# Refining a minibinder against a fungal EthD protein

The target is an EthD domain-containing protein from Agaricomycetes.

Target sequence: MTIRVVALIKKKEGMTHEEFSDYWGKNHSKIFTSLKAVKQNLIKYNQFHVLPKLQDEFASLGMSLAPYDGAAEFWCEKKEDIFALFSDEEYRQNAVPDEQKFLDRAAVDILVGEDQLKFQKA

Starting binder sequence: QNKANMTPPELQEDKDRLQLKDDKGLLKAATESYGAAVLLMESYQEKSSSPAAVRAEFAPKLATIMKEVQTAKGAVIAQHAIVTKEKAELNQ

This is the structural model for those sequences.
């Protein structure tokens, strides 16, 4: 069973969305994907970046927006892989301090589940 | 808010509040890492009591995570003390 963890994140106070998205996508991703624990434990890592102008168009339709600026997504084979990643010393020492540069870590919310693919266009 | 109109004391208070928010984020991270280490340790303990081949695979992993649990616990205690001190200073 493939497990997917979704970390719903908010940008650090005082950053523009562009600054947040650029640092996370370019700088943090290189730090994170260089971790041994990521290479050993993750099947896939993805970043979902909110598109503020398009999201505002959805709000103008009366849709409720979730109060997040993005989502970090992790796919693992088993729960132990997830626990090993987040308990890893290199992750704690190198990735967590870097997260403090661009995200409000106290505001992170987590979804843990599995994907059930129902349709995929060829 | 509008930082251009802040007095020097207001700028310092704003800095201190943002630092507390950052340090609370670090506390949350340390707590998560400790909890993940404990859950991993528990999983390896269970597997280490299984048939000999499985036990041989997980016994070294258990030894490693047991050390990491202690390190992570220490990090929580230290970061909690930092947050507690900063909260007390901001409430002055």
């Amino acid at each position: 069973m493939t497990i997917r963890v979704v970390a719903l994140i908010k940008k650090k106070e005082g950053m523009t969305h562009e600054e947040f998205s650029d640092y996370w996508g370019k700088n943090h991703s290189k730090i994170f994907t260089s971790l041994k624990a990521v290479k050993q434990n993750l099947i896939k890592y993805n970043q979902f970046h909110v598109l503020p102008k398009l999201q505002d168009e959805f709000a103008s339709l009366g849709m409720s927006l979730a109060p997040y600026d993005g989502a970090a997504e992790f796919w693992c084979e088993k729960k132990e892989d997830i626990f090993a990643l987040f308990s890893d010393e290199e992750y704690r020492q190198n990735a967590v301090p870097d997260e403090q540069k661009f995200l409000d870590r106290a505001a992170v919310d987590i979804l843990v589940g599995e994907d059930q693919l129902k349709f995929q266009k060829a | 808010q509008n930082k251009a109109n802040m007095t020097p004391p207001e700028l310092q208070e704003d800095k201190d509040r943002l630092q507390l928010k950052d340090d609370k984020g670090l506390l949350k991270a340390a707590t998560e890492s400790y909890g993940a280490a404990v859950l991993l340790m528990e999983s390896y303990q269970e597997k280490s009591s299984s048939p000999a081949a499985v036990r041989a695979e997980f016994a070294p992993k258990l030894a490693t995570i047991m050390k990491e649990v202690q390190t992570a616990k220490g990090a929580v205690i230290a970061q909690h003390a930092i947050v507690t001190k900063e909260k007390a200073e901001l409430n002055q």

All structures and outcomes here are computed predictions, plausible but untested by experiment.

## 1. Ala36Phe

Ala36, on the binder's first helix, rests against the target's Phe83, Phe86 and Ser87. What does Ala36Phe do?

Predicted affinity rises sharply, and this candidate becomes the running best. The ring meets the same residues, while binder Lys28 settles against target Arg105 and loses hydrogen bonds to the backbone of Ala106 and Val108. Burying more hydrophobic surface may help in this particular sequence, though the contacts hardly explain so large a gain.

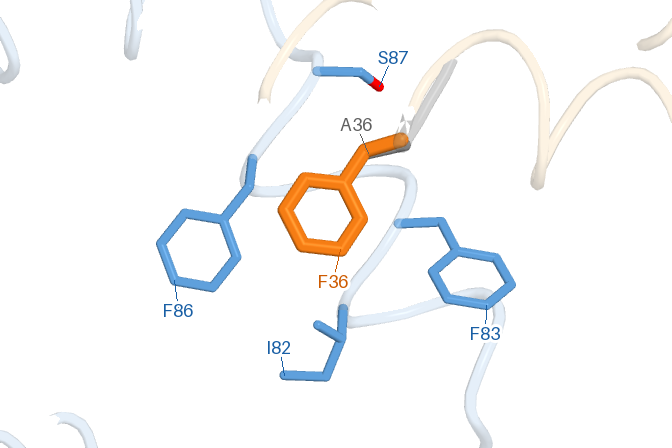
Ala36Phe, with the old side chain gray, the new one orange, and target Ile82, Phe83, Phe86 and Ser87 blue. Dashes in these pictures mark polar contacts in a single prediction; only those that persist from model to model count as bonds in the text.

## 2. Phe36Leu

With Phe36 lying against target Phe83, Phe86 and Ser87, how does Phe36Leu compare?

Predicted affinity holds steady, so Phe36 stays. Leucine loses Ser87 but reaches both phenylalanines, suggesting that this patch does not require an aromatic partner.

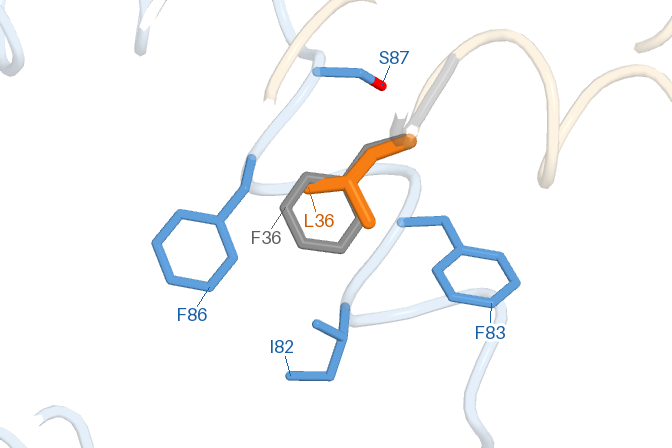
Phe36Leu beside target Ile82, Phe83, Phe86 and Ser87.

## 3. Ala29Trp

Binder Ala29 touches target Val96 and Arg105. What comes of the much bulkier Ala29Trp?

Little change in affinity is expected, and the substitution is dropped. Tryptophan keeps both partners, reaches target Gln100 and hydrogen-bonds to Glu99. There appears to be room here, but extra contacts need not improve a design.

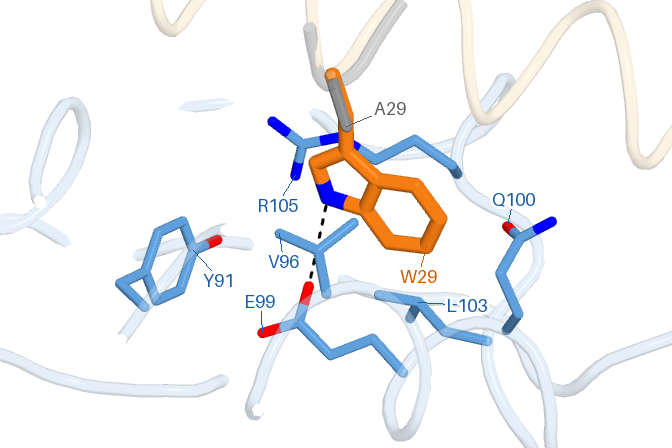
Ala29Trp among target Val96, Glu99, Gln100 and Arg105.

## 4. Gly25Gln

Binder Gly25 only grazes target Gln100 and Arg105. What happens when Gly25Gln gives it a side chain?

Predicted affinity falls steeply, and glycine stays. The model cannot place this candidate on the target reliably. Perhaps the helix passes so close to the target here that glutamine cannot fit.

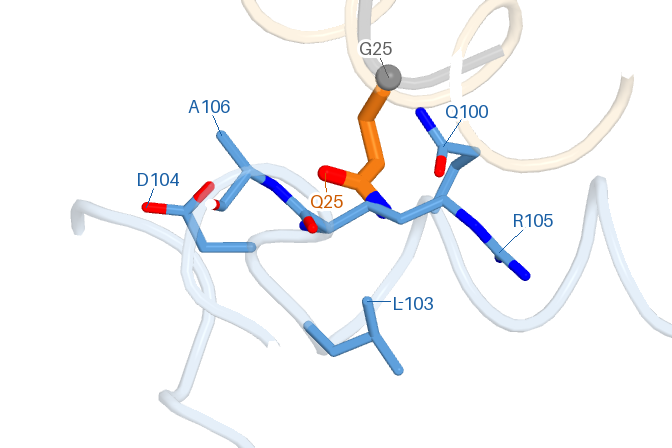
Gly25Gln laid onto the earlier design's pose, near target Gln100, Asp104 and Arg105.

## 5. Thr71Tyr

On the binder's second helix, Thr71 brushes target Arg92. Does Thr71Tyr make a difference?

Modelled affinity is about the same, leaving the running best unchanged. Tyrosine leans on Arg92, and binder Glu68 forms a salt bridge with that arginine but also approaches target Glu89. Attraction and repulsion may cancel.

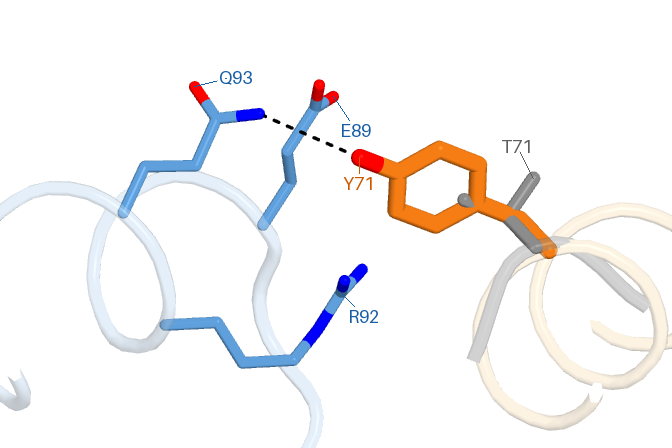
Thr71Tyr with target Glu89, Arg92 and Gln93.

## 6. Arg17Tyr

Binder Arg17 forms a salt bridge with target Glu13. How does Arg17Tyr fare?

It is expected to reduce affinity and is set aside. Tyrosine finds no lasting partner, and the bridge from binder Lys21 to target Asp104 also disappears. Losing these charge pairs is the likely cost.

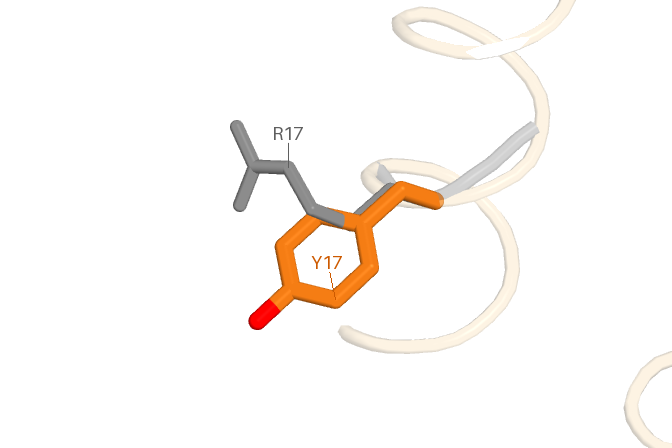
Arg17Tyr, with the old binder laid onto the new pose and no target residue close enough to draw.

## 7. Arg17Lys

What if Arg17Lys replaces the same partner of target Glu13 with another positive residue?

Predicted affinity falls again, so Arg17 remains. Lysine makes no steady contact, and binder Lys28 and Ala29 lose their hold on target Arg105. Charge alone seems insufficient; arginine's longer reach and forked tip probably matter.

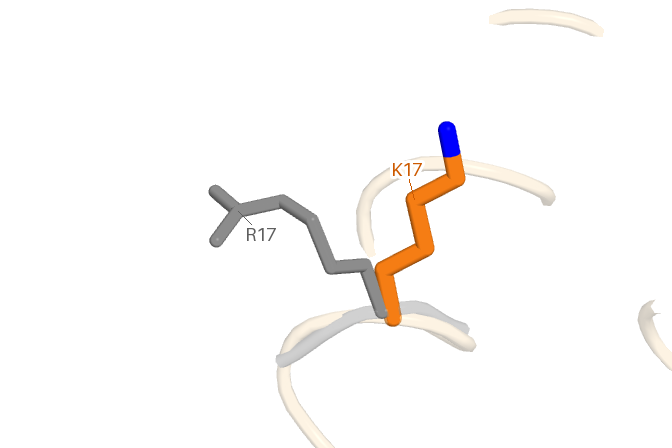
Arg17Lys, with the old binder overlaid on the new pose and no target residue in drawing range.

## 8. Glu32Asp

Binder Glu32 pairs with target Arg105. What follows when Glu32Asp shortens the acid by one carbon?

Expected affinity barely moves, and Glu32 is kept. The salt bridge goes, as does that between binder Lys21 and target Asp104. A new backbone hydrogen bond between binder Gly25 and Arg105 may compensate.

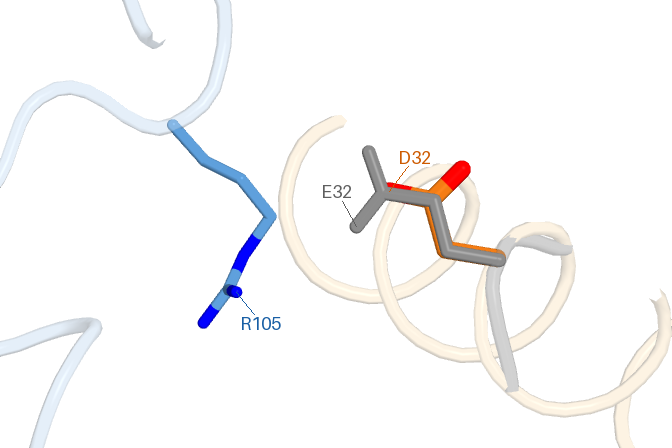
Glu32Asp next to target Arg105.

## 9. Leu40Met

Binder Leu40 sits against target Glu80, Phe83 and Ala84. Where does Leu40Met lead?

To lower predicted affinity, so leucine stays. Methionine touches the same residues, and binder Asp22 even gains a hydrogen bond to target Gln100, so the contacts do not explain the loss. Branched, less flexible leucine may simply fit better.

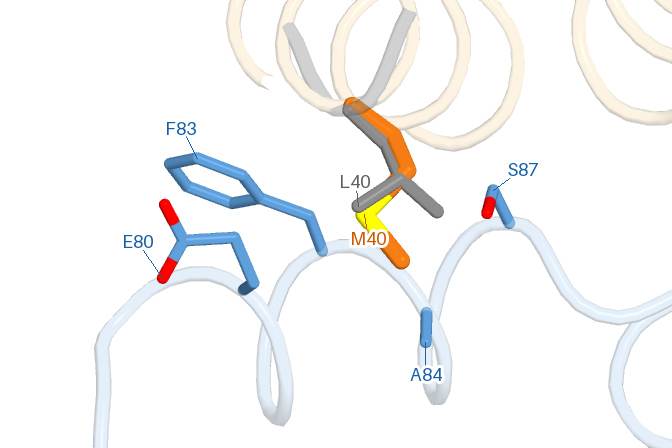
Leu40Met against target Glu80, Phe83, Ala84 and Ser87.

## 10. Phe36Met

Phe36Met offers target Phe83, Phe86 and Ser87 a flexible chain in place of the binder's ring. With what result?

The candidate roughly matches the running best in predicted affinity and is not adopted. Methionine keeps both phenylalanines and trades Ser87 for target Ile82. This patch appears to accept several hydrophobic shapes.

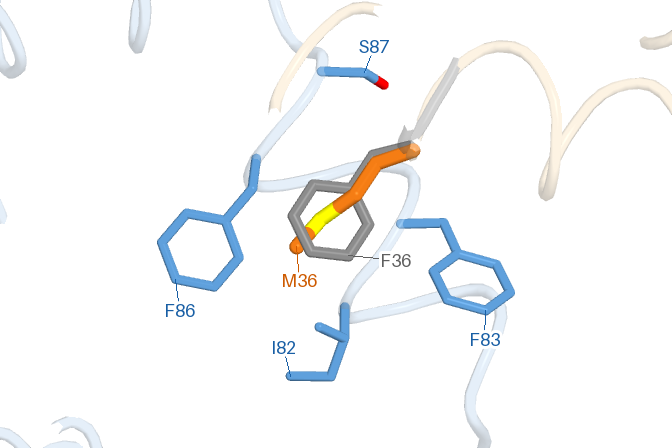
Phe36Met facing target Ile82, Phe83, Phe86 and Ser87.

## 11. Glu13Tyr

The binder's own Glu13 has no steady contact with the target. What is the effect of Glu13Tyr?

The substitution is expected to enhance affinity, and it joins Ala36Phe in the running best. Tyrosine has no steady partner either. Elsewhere, binder Leu18 meets target Glu13, and binder Lys61 hydrogen-bonds to target Ser87 as Phe36 leaves it. The benefit is presumably indirect, and its cause is unclear, since the same shifts accompany Ala29Trp without a gain.

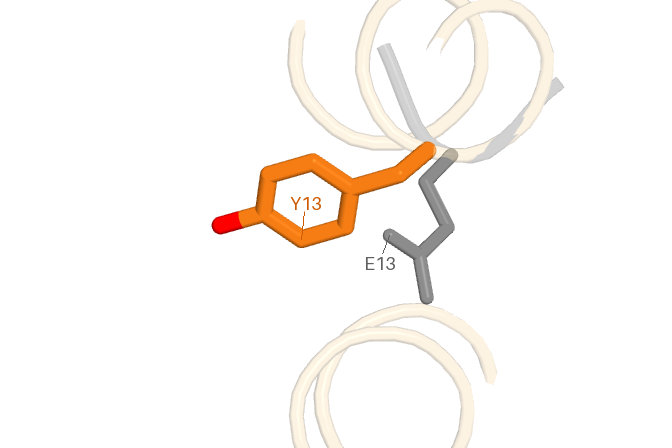
Binder substitution Glu13Tyr, with no target residue near enough to show.

## 12. Lys47Leu

Binder Lys47 makes a salt bridge with target Glu80. How does the design respond to Lys47Leu?

Predicted affinity drops, and lysine is retained. Leucine makes no stable contact, while binder Lys61 and Ile65 part from target Ser87 and Arg92, respectively. The charge pair may anchor this end of the interface.

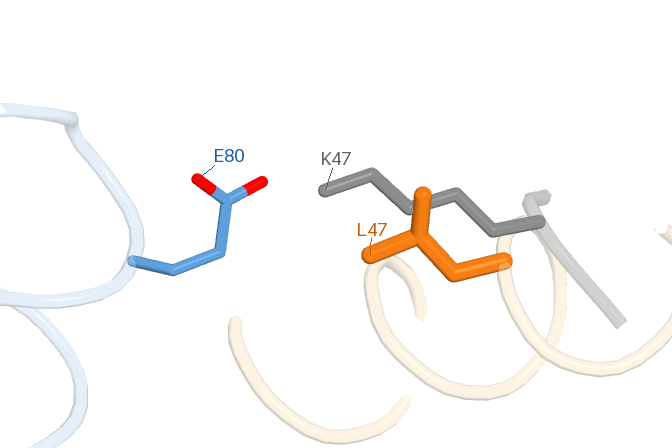
Lys47Leu near target Glu80.

## 13. Ser33Tyr

Binder Ser33 hydrogen-bonds to the backbone of target Phe86 and touches Arg92. What does Ser33Tyr bring?

A fall in predicted affinity, so serine stays. Tyrosine contacts target Ser87, Asp88 and Arg92, but the backbone bond is gone, along with binder Ser43's hydrogen bond to target Glu80. The ring probably carries its hydroxyl too far out to do serine's job.

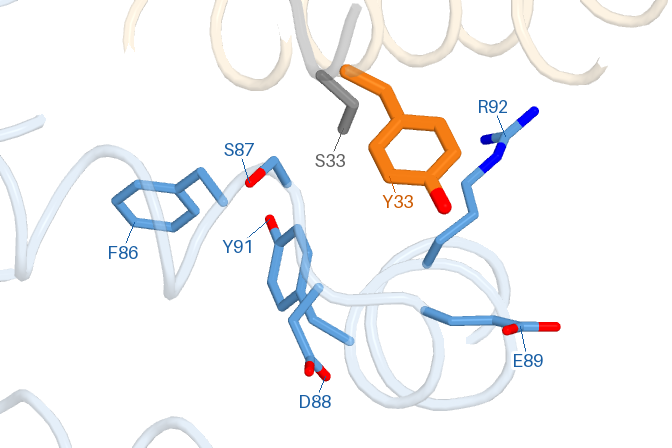
Ser33Tyr among target Phe86, Ser87, Asp88 and Arg92.

## 14. Ala37Leu

Binder Ala37 scarcely reaches target Ser87. Does the longer side chain of Ala37Leu matter?

Affinity is expected to stay level, and the running best stands. Leucine now touches Ser87, but binder Lys61 lets go of it, so one contact seems merely to replace another.

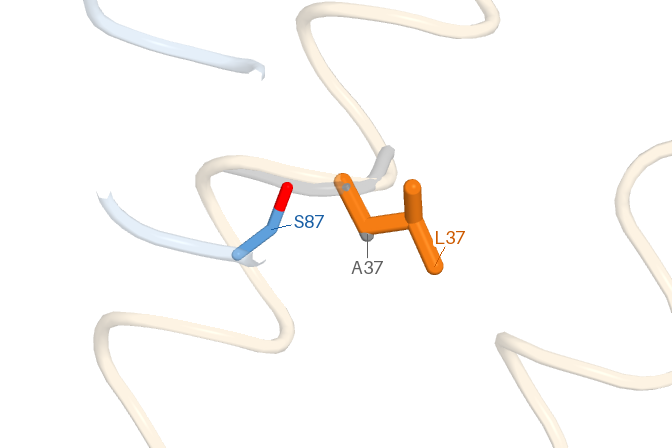
Ala37Leu beside target Ser87.

## 15. Leu39Gly

Binder Leu39 lies against target Phe83. What happens when Leu39Gly removes its side chain?

Predicted affinity hardly changes, and the candidate is not carried forward. Glycine only skims Phe83. That contact may be dispensable because binder Phe36 and Leu40 still cover the ring.

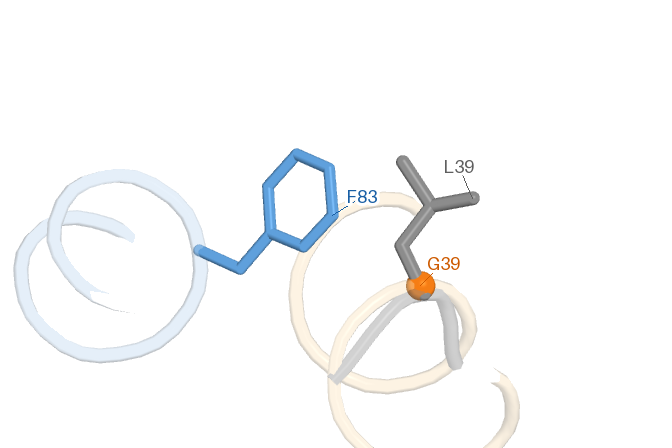
Leu39Gly with target Phe83.

## 16. Glu32Asp

Binder Glu32 still bridges to target Arg105. How does Glu32Asp behave now that Tyr13 is present?

Modelled affinity is again little altered, and Glu32 remains. The bridge is lost, as is binder Lys28's hydrogen bond to the Arg105 backbone. Once more, binder Gly25 gains a backbone bond to Arg105, possibly offsetting both.

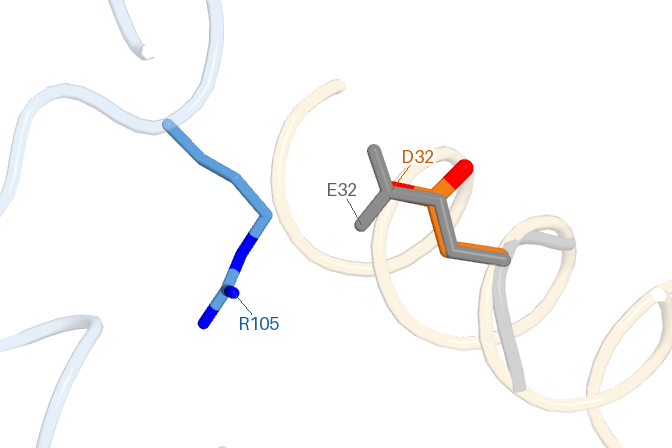
Glu32Asp opposite target Arg105.

## 17. Glu68Asp

Glu68, on the binder's second helix, pairs with target Arg92. What does shortening it through Glu68Asp do?

No real shift in affinity is predicted, so Glu68 stays. Aspartate preserves the salt bridge, presumably because the flexible arginine can reach either acid.

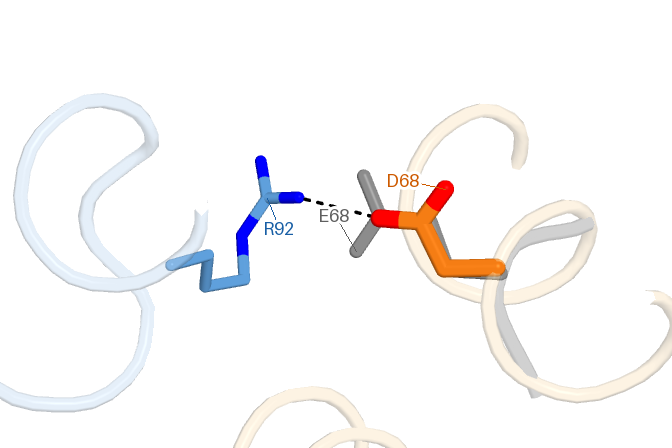
Glu68Asp alongside target Arg92.

## 18. Phe36Ala

Binder Phe36 now contacts target Phe83 and Phe86. What if Phe36Ala restores the original residue?

Predicted affinity is about the same, and the running best keeps Phe36. Alanine still touches both rings. The contacts do not explain why undoing a large gain costs so little; with Tyr13 present, the design may depend less on this position.

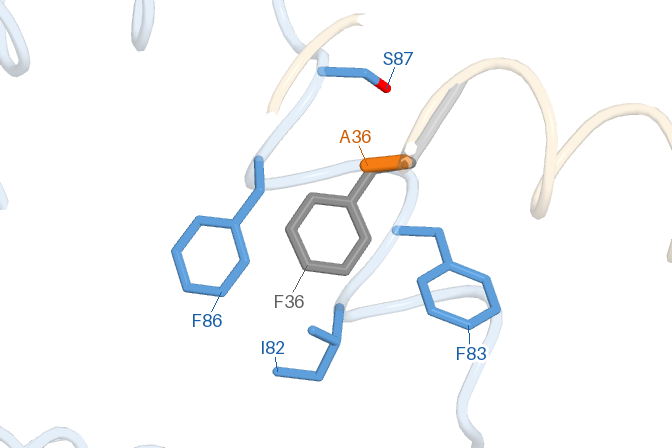
Phe36Ala near target Ile82, Phe83, Phe86 and Ser87.

## The resulting design

The best design overall is Glu13Tyr + Ala36Phe, with a confidently modelled interface and far higher predicted affinity than the start.

Final binder sequence: QNKANMTPPELQYDKDRLQLKDDKGLLKAATESYGFAVLLMESYQEKSSSPAAVRAEFAPKLATIMKEVQTAKGAVIAQHAIVTKEKAELNQ

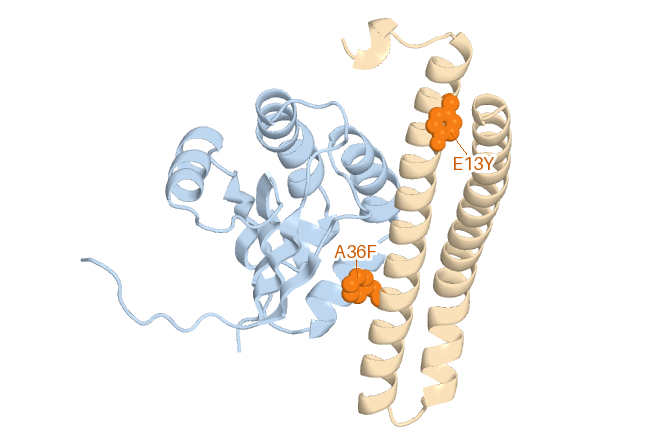
The final complex, with the target pale blue, the binder pale orange, and its Tyr13 and Phe36 side chains as orange spheres.

## What this target wants

The predictions favor a helix that lays nonpolar side chains over target Phe83 and Phe86. Binder position 40 prefers leucine to methionine. Position 36 does similarly well with phenylalanine, leucine or methionine, and alanine suffices once Tyr13 is present. That tyrosine is itself favored over glutamate, despite having no steady target contact.

On either side of this patch, the predictions favor charge pairs: binder Arg17 with target Glu13, and binder Lys47 with target Glu80. Between them, small residues suit two positions, glycine at 25 and serine at 33, where the hydroxyl reaches the target's backbone. Binder positions 29, 32, 37, 39, 68 and 71 tolerate the substitutions tried without benefiting from them.

The changes to avoid, by these predictions, are added bulk at 25 or 33, methionine at 40, and loss of the salt bridge at 17 or 47, even through a swap as mild as Arg17Lys.